The binder covers a largely hydrophobic surface of steroid Delta-isomerase from Alphaproteobacteria, where aromatic side chains from several strands lie between a helix and neighbouring loops.

Target sequence: MTPNDKTALVRTYFERLTASDTDGIVRLFEDDAHVISPFLGKMHAAEFFEKLGNASDASKLTVFDVLLGENGDSAAAHFEYDWTLKSGEQFVFQGVDYFKFGESGRFASMSIFYDTHPVREDVGDKYALA

Starting minibinder, 87 residues: SDVERLLELLREPRFPEAIREEIIAVLRRILKNIVNNMPGVPEYIKNQAKFGLFELYILASGGVSPEEDERMRFAAERVLELVAAAQ

A model of the two together, with the target as the first chain:
């Protein structure tokens, strides 16, 4: 895969997430791929996204940046998720997704990180884990 | 308090559906309190609590199984850590 192919795959993930295209998202991941989340731990990617697909009537993803790992086997994306529940309740939050590419060129894993920038007042720690 | 109720529920050896529903409801109240009501909570802690609320939806879609019990315990522990950080 070229660098452009890798960034395109990452942006396609966010486009499909915005479109609530659960089957299309799952096809971006290898069959045994997993998601690692701070609150849920490790979960099969298909399970994660199928459960997520029932969550919202409207999702808006803003991708601030897509970064490629120097060894060609990873990428990160900094995003804002504007998530509206079917109840009408809305949550806006930011995070970083860290993707590992598998040998097929599809995602082998996605790790979810949130903003922890270290500032002594109301700003969190730097992203040391990405 | 909701934290005391959560700790009581987590003492159950297994989480049948009624217990799962109650744990999720308590976790949701705890996280919403961090986001909306607690004074002086740093914004990055509120951002984490909002992520927790998002991921509770995924947790709520699960069924009853030993694996889902373990996921519930993991999530509850992360929420309790977040409560401690918010204080």
């Amino acid at each position: 895969m070229t660098p452009n192919d890798k960034t395109a795959l990452v942006r396609t993930y966010f486009e499909r997430l915005t479109a609530s295209d659960t089957d299309g998202i799952v096809r971006l991941f290898e069959d045994d791929a997993h998601v690692i989340s701070p609150f849920l731990g490790k979960m099969h990617a298909a399970e994660f996204f199928e459960k997520l697909g029932n969550a919202s009537d409207a999702s808006k993803l803003t991708v601030f940046d897509v970064l490629l790992g120097e060894n060609g086997d990873s990428a990160a994306a900094h995003f804002e998720y504007d998530w509206t529940l079917k109840s009408g309740e809305q949550f806006v939050f930011q995070g970083v997704d860290y993707f590992k590419f598998g040998e097929s060129g599809r995602f082998a894993s996605m790790s979810i990180f949130y903003d922890t920038h270290p500032v002594r007042e109301d700003v969190g720690d730097k992203y040391a884990l990405a | 308090s909701d934290v005391e109720r959560l700790l009581e529920l987590l003492r159950e050896p297994r989480f049948p559906e009624a217990i799962r529903e109650e744990i999720i409801a308590v976790l949701r109240r705890i996280l919403k309190n961090i986001v909306n009501n607690m004074p002086g909570v740093p914004e990055y802690i509120k951002n984490q609590a909002k992520f927790g609320l998002f991921e509770l939806y995924i947790l709520a879609s699960g069924g009853v199984s030993p694996e889902e019990d373990e996921r519930m315990r993991f999530a509850a522990e992360r929420v309790l850590e977040l409560v401690a950080a918010a204080q």

The binder's third helix lies across this surface, flanked by its second and fourth. All structures and binding outcomes here are computed by a predictive model, not measured. Each mutant is compared with the template, the best design so far.

With aspartate in place of binder Pro42, the mutant comes out level in the prediction. Neither residue makes a lasting target contact from this loop, which may explain the tolerance.

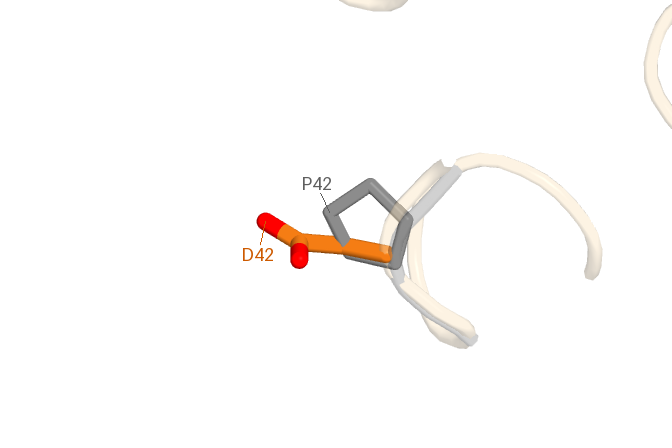
Aspartate (orange) in place of Pro42 (gray), with the old binder laid onto the new pose and no target residue (blue elsewhere) near enough to draw. Throughout, dashed lines are the polar contacts of just the one model drawn; the text counts only contacts that most of the models share.

Arginine in place of Glu55, in the third helix, is predicted to destabilize the complex greatly. Glutamate hydrogen-bonds to target Ser37 and the Phe39 backbone while resting against Phe39 and Leu40. Arginine keeps only a backbone bond, and the binder shifts, suggesting that a long cation fits this site poorly.

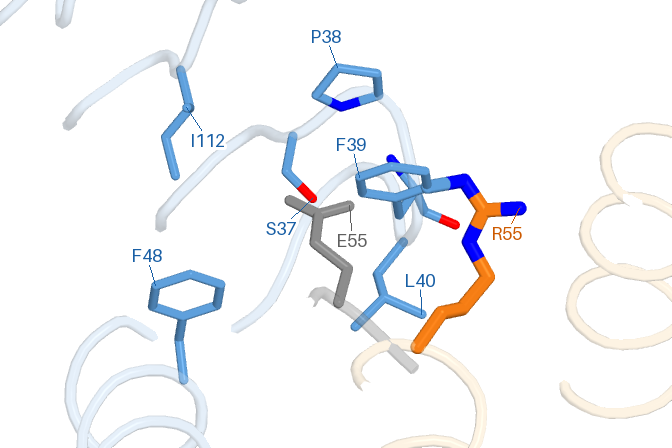
Arginine in place of Glu55, beside target Ser37, Phe39 and Leu40.

Isoleucine in place of Phe74, in the fourth helix, comes out behind in the prediction. The ring covers target Phe39, Leu40 and Gly41, which the shorter, branched isoleucine scarcely reaches, so lost packing is the likely cause.

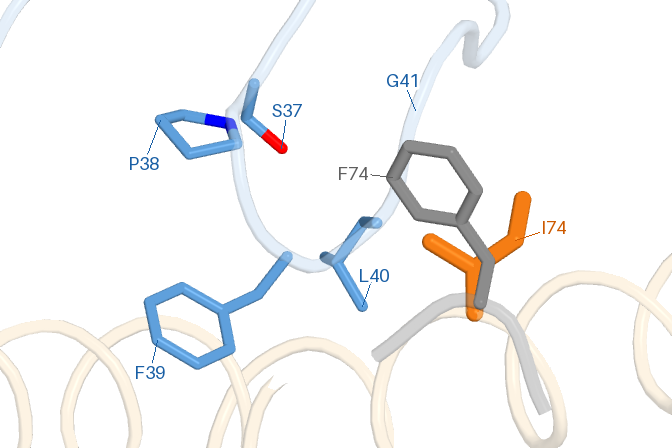
Isoleucine in place of Phe74, beside target Phe39, Leu40 and Gly41.

Lysine in place of Gly62, in a binder loop, leaves predicted binding about the same. Glycine only grazes target Lys51, whereas lysine lies against it. The like charges may offset the added packing.

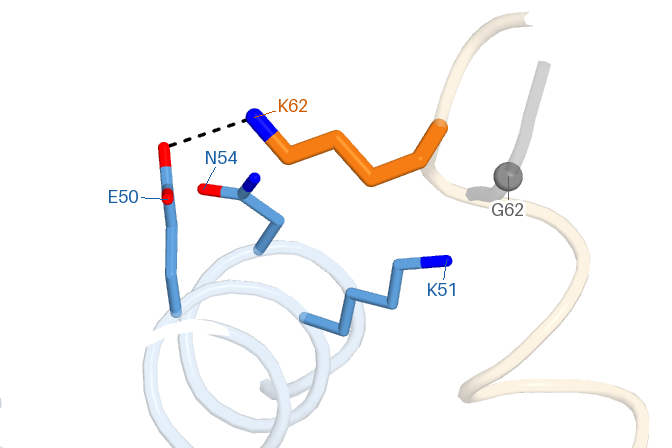
Lysine in place of Gly62, near target Glu50, Lys51 and Asn54.

With lysine in place of Glu55, the binder is far less likely to bind, by the model. No reliable pose emerges, so the new contacts are unknown. As with arginine, a cation replaces a hydrogen-bond acceptor, which probably leaves the site around target Ser37 unsatisfied.

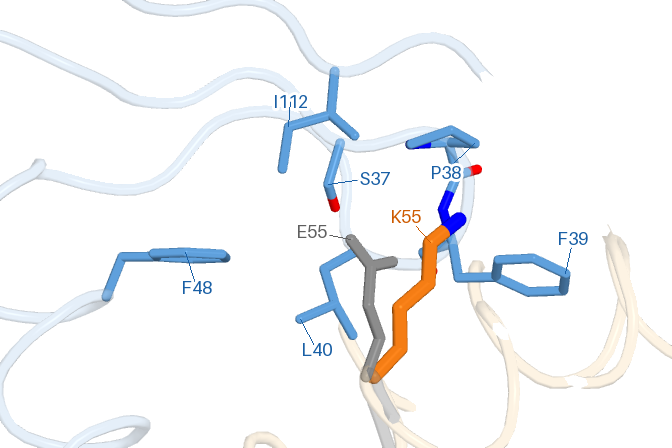
Lysine in place of Glu55, laid onto the template's pose beside target Ser37, Phe39 and Leu40.

Tyrosine in place of Phe51, in the third helix, ties with the template in the prediction. Both rings contact target Phe93, Ile112 and Tyr114. Binder Glu55 gains a hydrogen bond to the target's Leu40 backbone, without evident benefit.

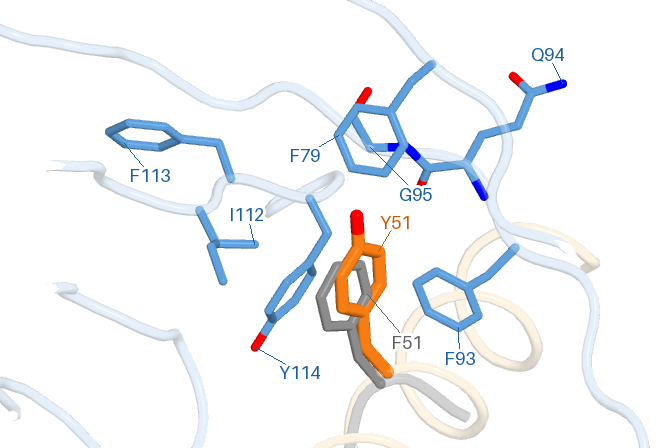
Tyrosine in place of Phe51, among target Phe93, Ile112 and Tyr114.

Predicted stability is little changed by leucine in place of Asn47, also in the third helix. A hydrogen bond to the target's Gln94 backbone gives way to packing against Thr116 and Pro118, apparently an even exchange. The starting design remains the template.

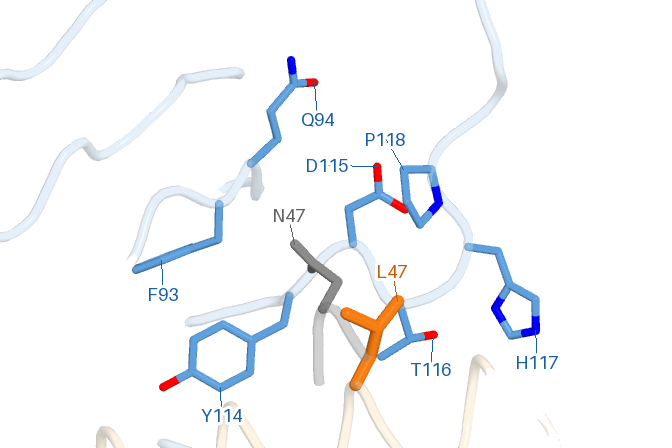
Leucine in place of Asn47, near target Gln94, Thr116 and Pro118.

Alanine in place of Tyr57, in the third helix, comes out ahead in the prediction and enters the template. Tyrosine touches target Ala55, Trp83 and Leu85; alanine reaches only Trp83, while binder Glu55 adds a bond to the target's Leu40 backbone. That bond also accompanies tyrosine at binder position 51, so it is an incomplete explanation. Alanine may relieve crowding or favor the helix.

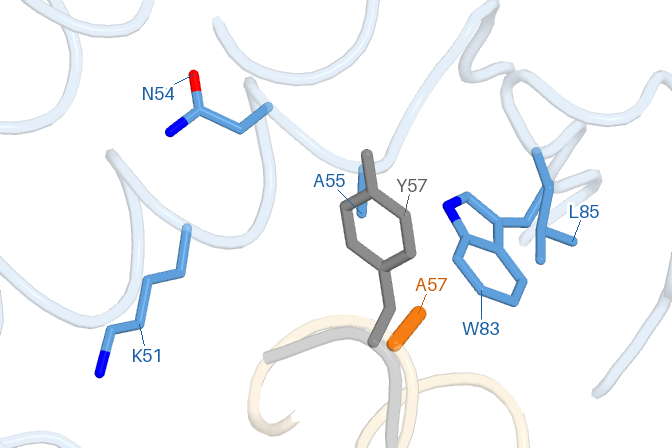
Alanine in place of Tyr57, beside target Ala55, Trp83 and Leu85.

Phenylalanine in place of Ile58 is predicted to destabilize the complex severely. From the third helix, isoleucine nestles among target Leu40, Met43, Phe48, Lys51 and Leu52. The ring keeps all but Met43, and binder Asn47 trades its bond to the target's Gln94 backbone for one to Thr116. The pocket seems to select for shape as well as hydrophobicity.

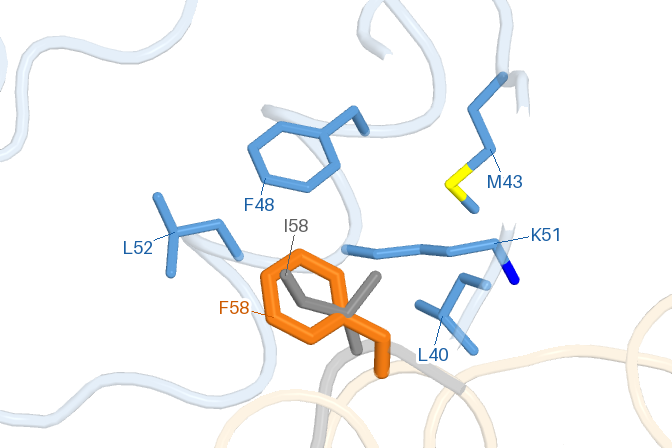
Phenylalanine in place of Ile58, among target Leu40, Met43, Phe48 and Leu52.

Valine in place of binder Glu55 falls far behind in the prediction. It preserves packing against target Phe39 and Leu40 but loses the hydrogen bonds to their backbones and to Ser37. Since a neutral residue fares badly too, loss of the carboxylate is the simplest inference for all three replacements.

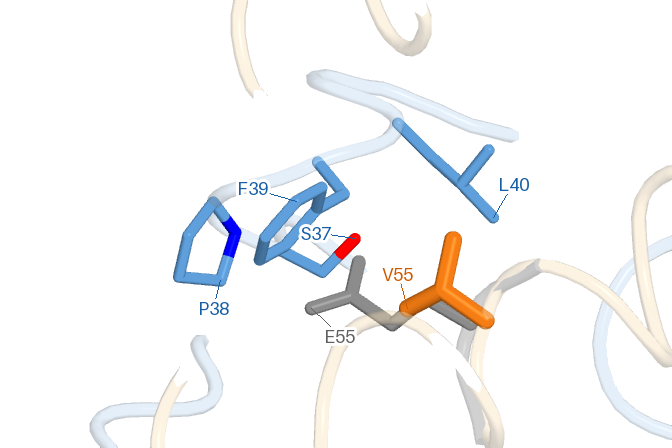
Valine in place of Glu55, beside target Ser37, Phe39 and Leu40.

With tyrosine in place of Leu59, in the third helix, the mutant is about as likely to bind, by the model. Either side chain meets target Leu40. The pose moves and binder Lys32 loses its salt bridge to target Glu89, at no apparent net cost.

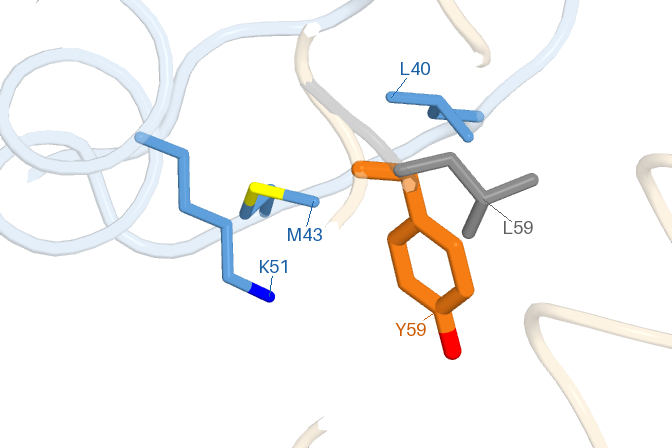
Tyrosine in place of Leu59, near target Leu40, Met43 and Lys51.

Arginine in place of Val79, in the fourth helix, makes binding less likely, by the model. Both touch target Phe39, and arginine adds a hydrogen bond to its backbone, so local contacts do not explain the result. The cost may lie elsewhere, as binder Asn47 loses its hold on target Phe93 and Gln94.

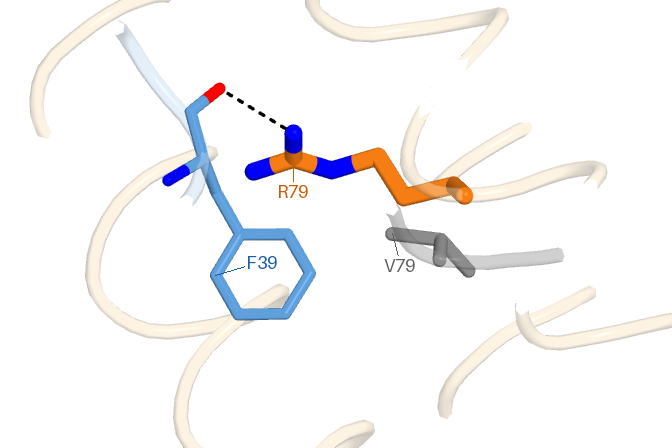
Arginine in place of Val79, beside target Phe39.

Glutamate in place of Ser61, at the end of the third helix, is predicted to stabilize the complex and joins Ala57 in the template. Serine touches target Lys51 and hydrogen-bonds to its backbone; glutamate lies against both Lys51 and Asn54. Binder Arg71 also gains a bond to the target's Lys42 backbone. Longer reach and a negative charge near lysine plausibly help, although the new glutamate forms no salt bridge.

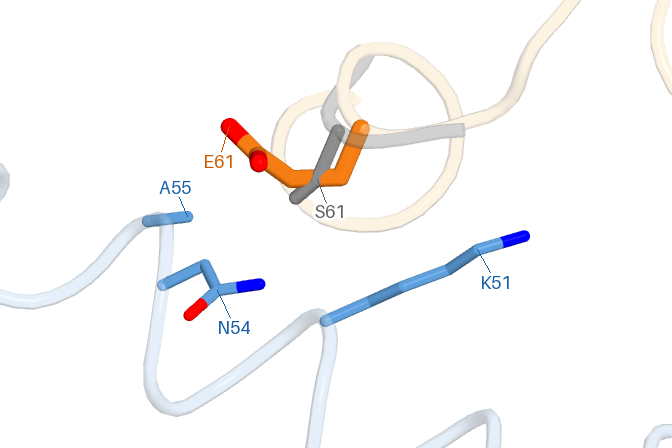
Glutamate in place of Ser61, beside target Lys51, Asn54 and Ala55.

Leucine in place of Lys32, in the second helix, comes out neither ahead nor behind in the prediction. The salt bridge to target Glu89 disappears, and hydrophobic contact with Phe91 seems to compensate. The template keeps lysine.

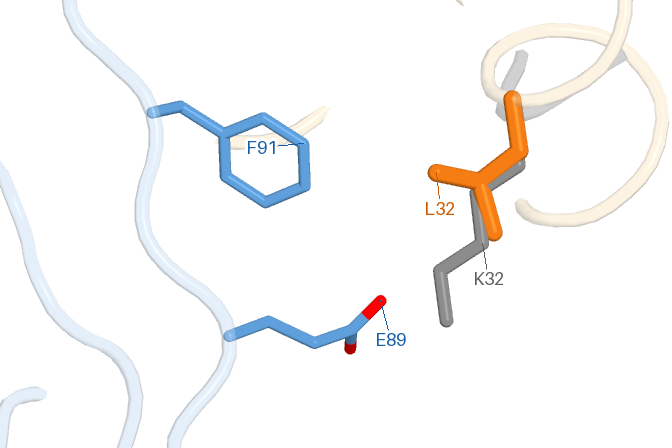
Leucine in place of Lys32, near target Glu89 and Phe91.

Glycine in place of binder Phe51 comes out far ahead in the prediction and is carried forward. In the template, the ring contacts target Phe79, Phe93, Gly95, Ile112 and Tyr114. Glycine gives up this packing, but its backbone hydrogen-bonds to target Tyr114, against which binder Glu55 now rests. Binder Arg28 also gains a salt bridge to target Glu89. Although glycine usually weakens helices, removing the ring may let Tyr114 approach the backbone, which a bulky tyrosine at position 51 would not allow.

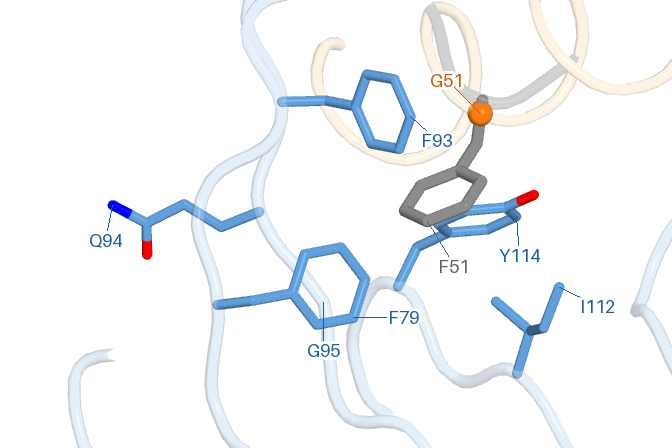
Glycine in place of Phe51, among target Phe79, Phe93, Ile112 and Tyr114.

Tyrosine in place of Phe54, in the third helix, has no clear effect on predicted stability and is not retained. It keeps the contacts with target Leu52, Tyr81, Trp83 and Phe93 and adds Phe48, suggesting that the shared ring does most of the work.

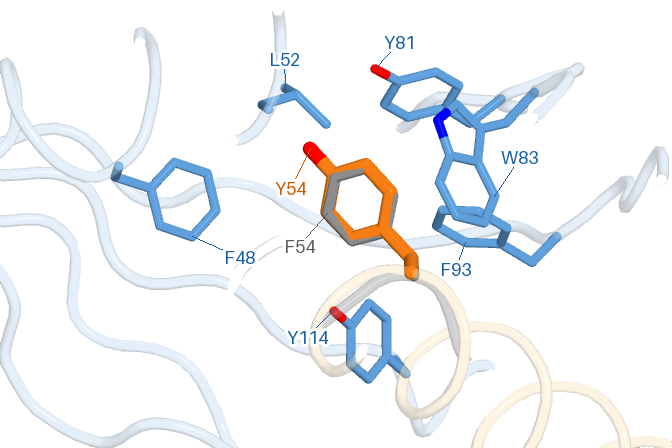
Tyrosine in place of Phe54, among target Phe48, Leu52, Tyr81, Trp83 and Phe93.

The best design carries alanine in place of Tyr57, glutamate in place of Ser61 and glycine in place of Phe51. It comes out far ahead of the start in the prediction, with a confidently modelled interface.

Final sequence: SDVERLLELLREPRFPEAIREEIIAVLRRILKNIVNNMPGVPEYIKNQAKGGLFELAILAEGGVSPEEDERMRFAAERVLELVAAAQ

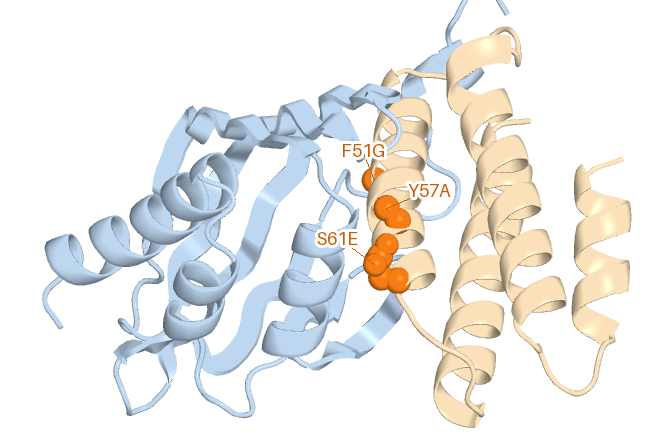
The final complex, with the target pale blue, the binder pale orange and the side chains that differ from the start as orange spheres.

Against this target, the predictions favor a helix that combines a polar anchor with well-fitted hydrophobic packing. Binder Glu55 supplies the anchor, hydrogen-bonding to target Ser37, Tyr114 and the backbones of Phe39 and Leu40. The packing comes from the binder's branched Ile58, a phenylalanine or tyrosine at position 54, and Phe74 on the adjacent helix. Small residues are favored at binder positions 51 and 57, facing target Tyr114 and Trp83, and glutamate at 61, beside target Lys51. Binder positions 32, 42, 47, 59 and 62 each tolerate the one alternative tried. The mutations to avoid, by the model, are a cation or valine at 55, phenylalanine at 58, isoleucine at 74 and arginine at 79.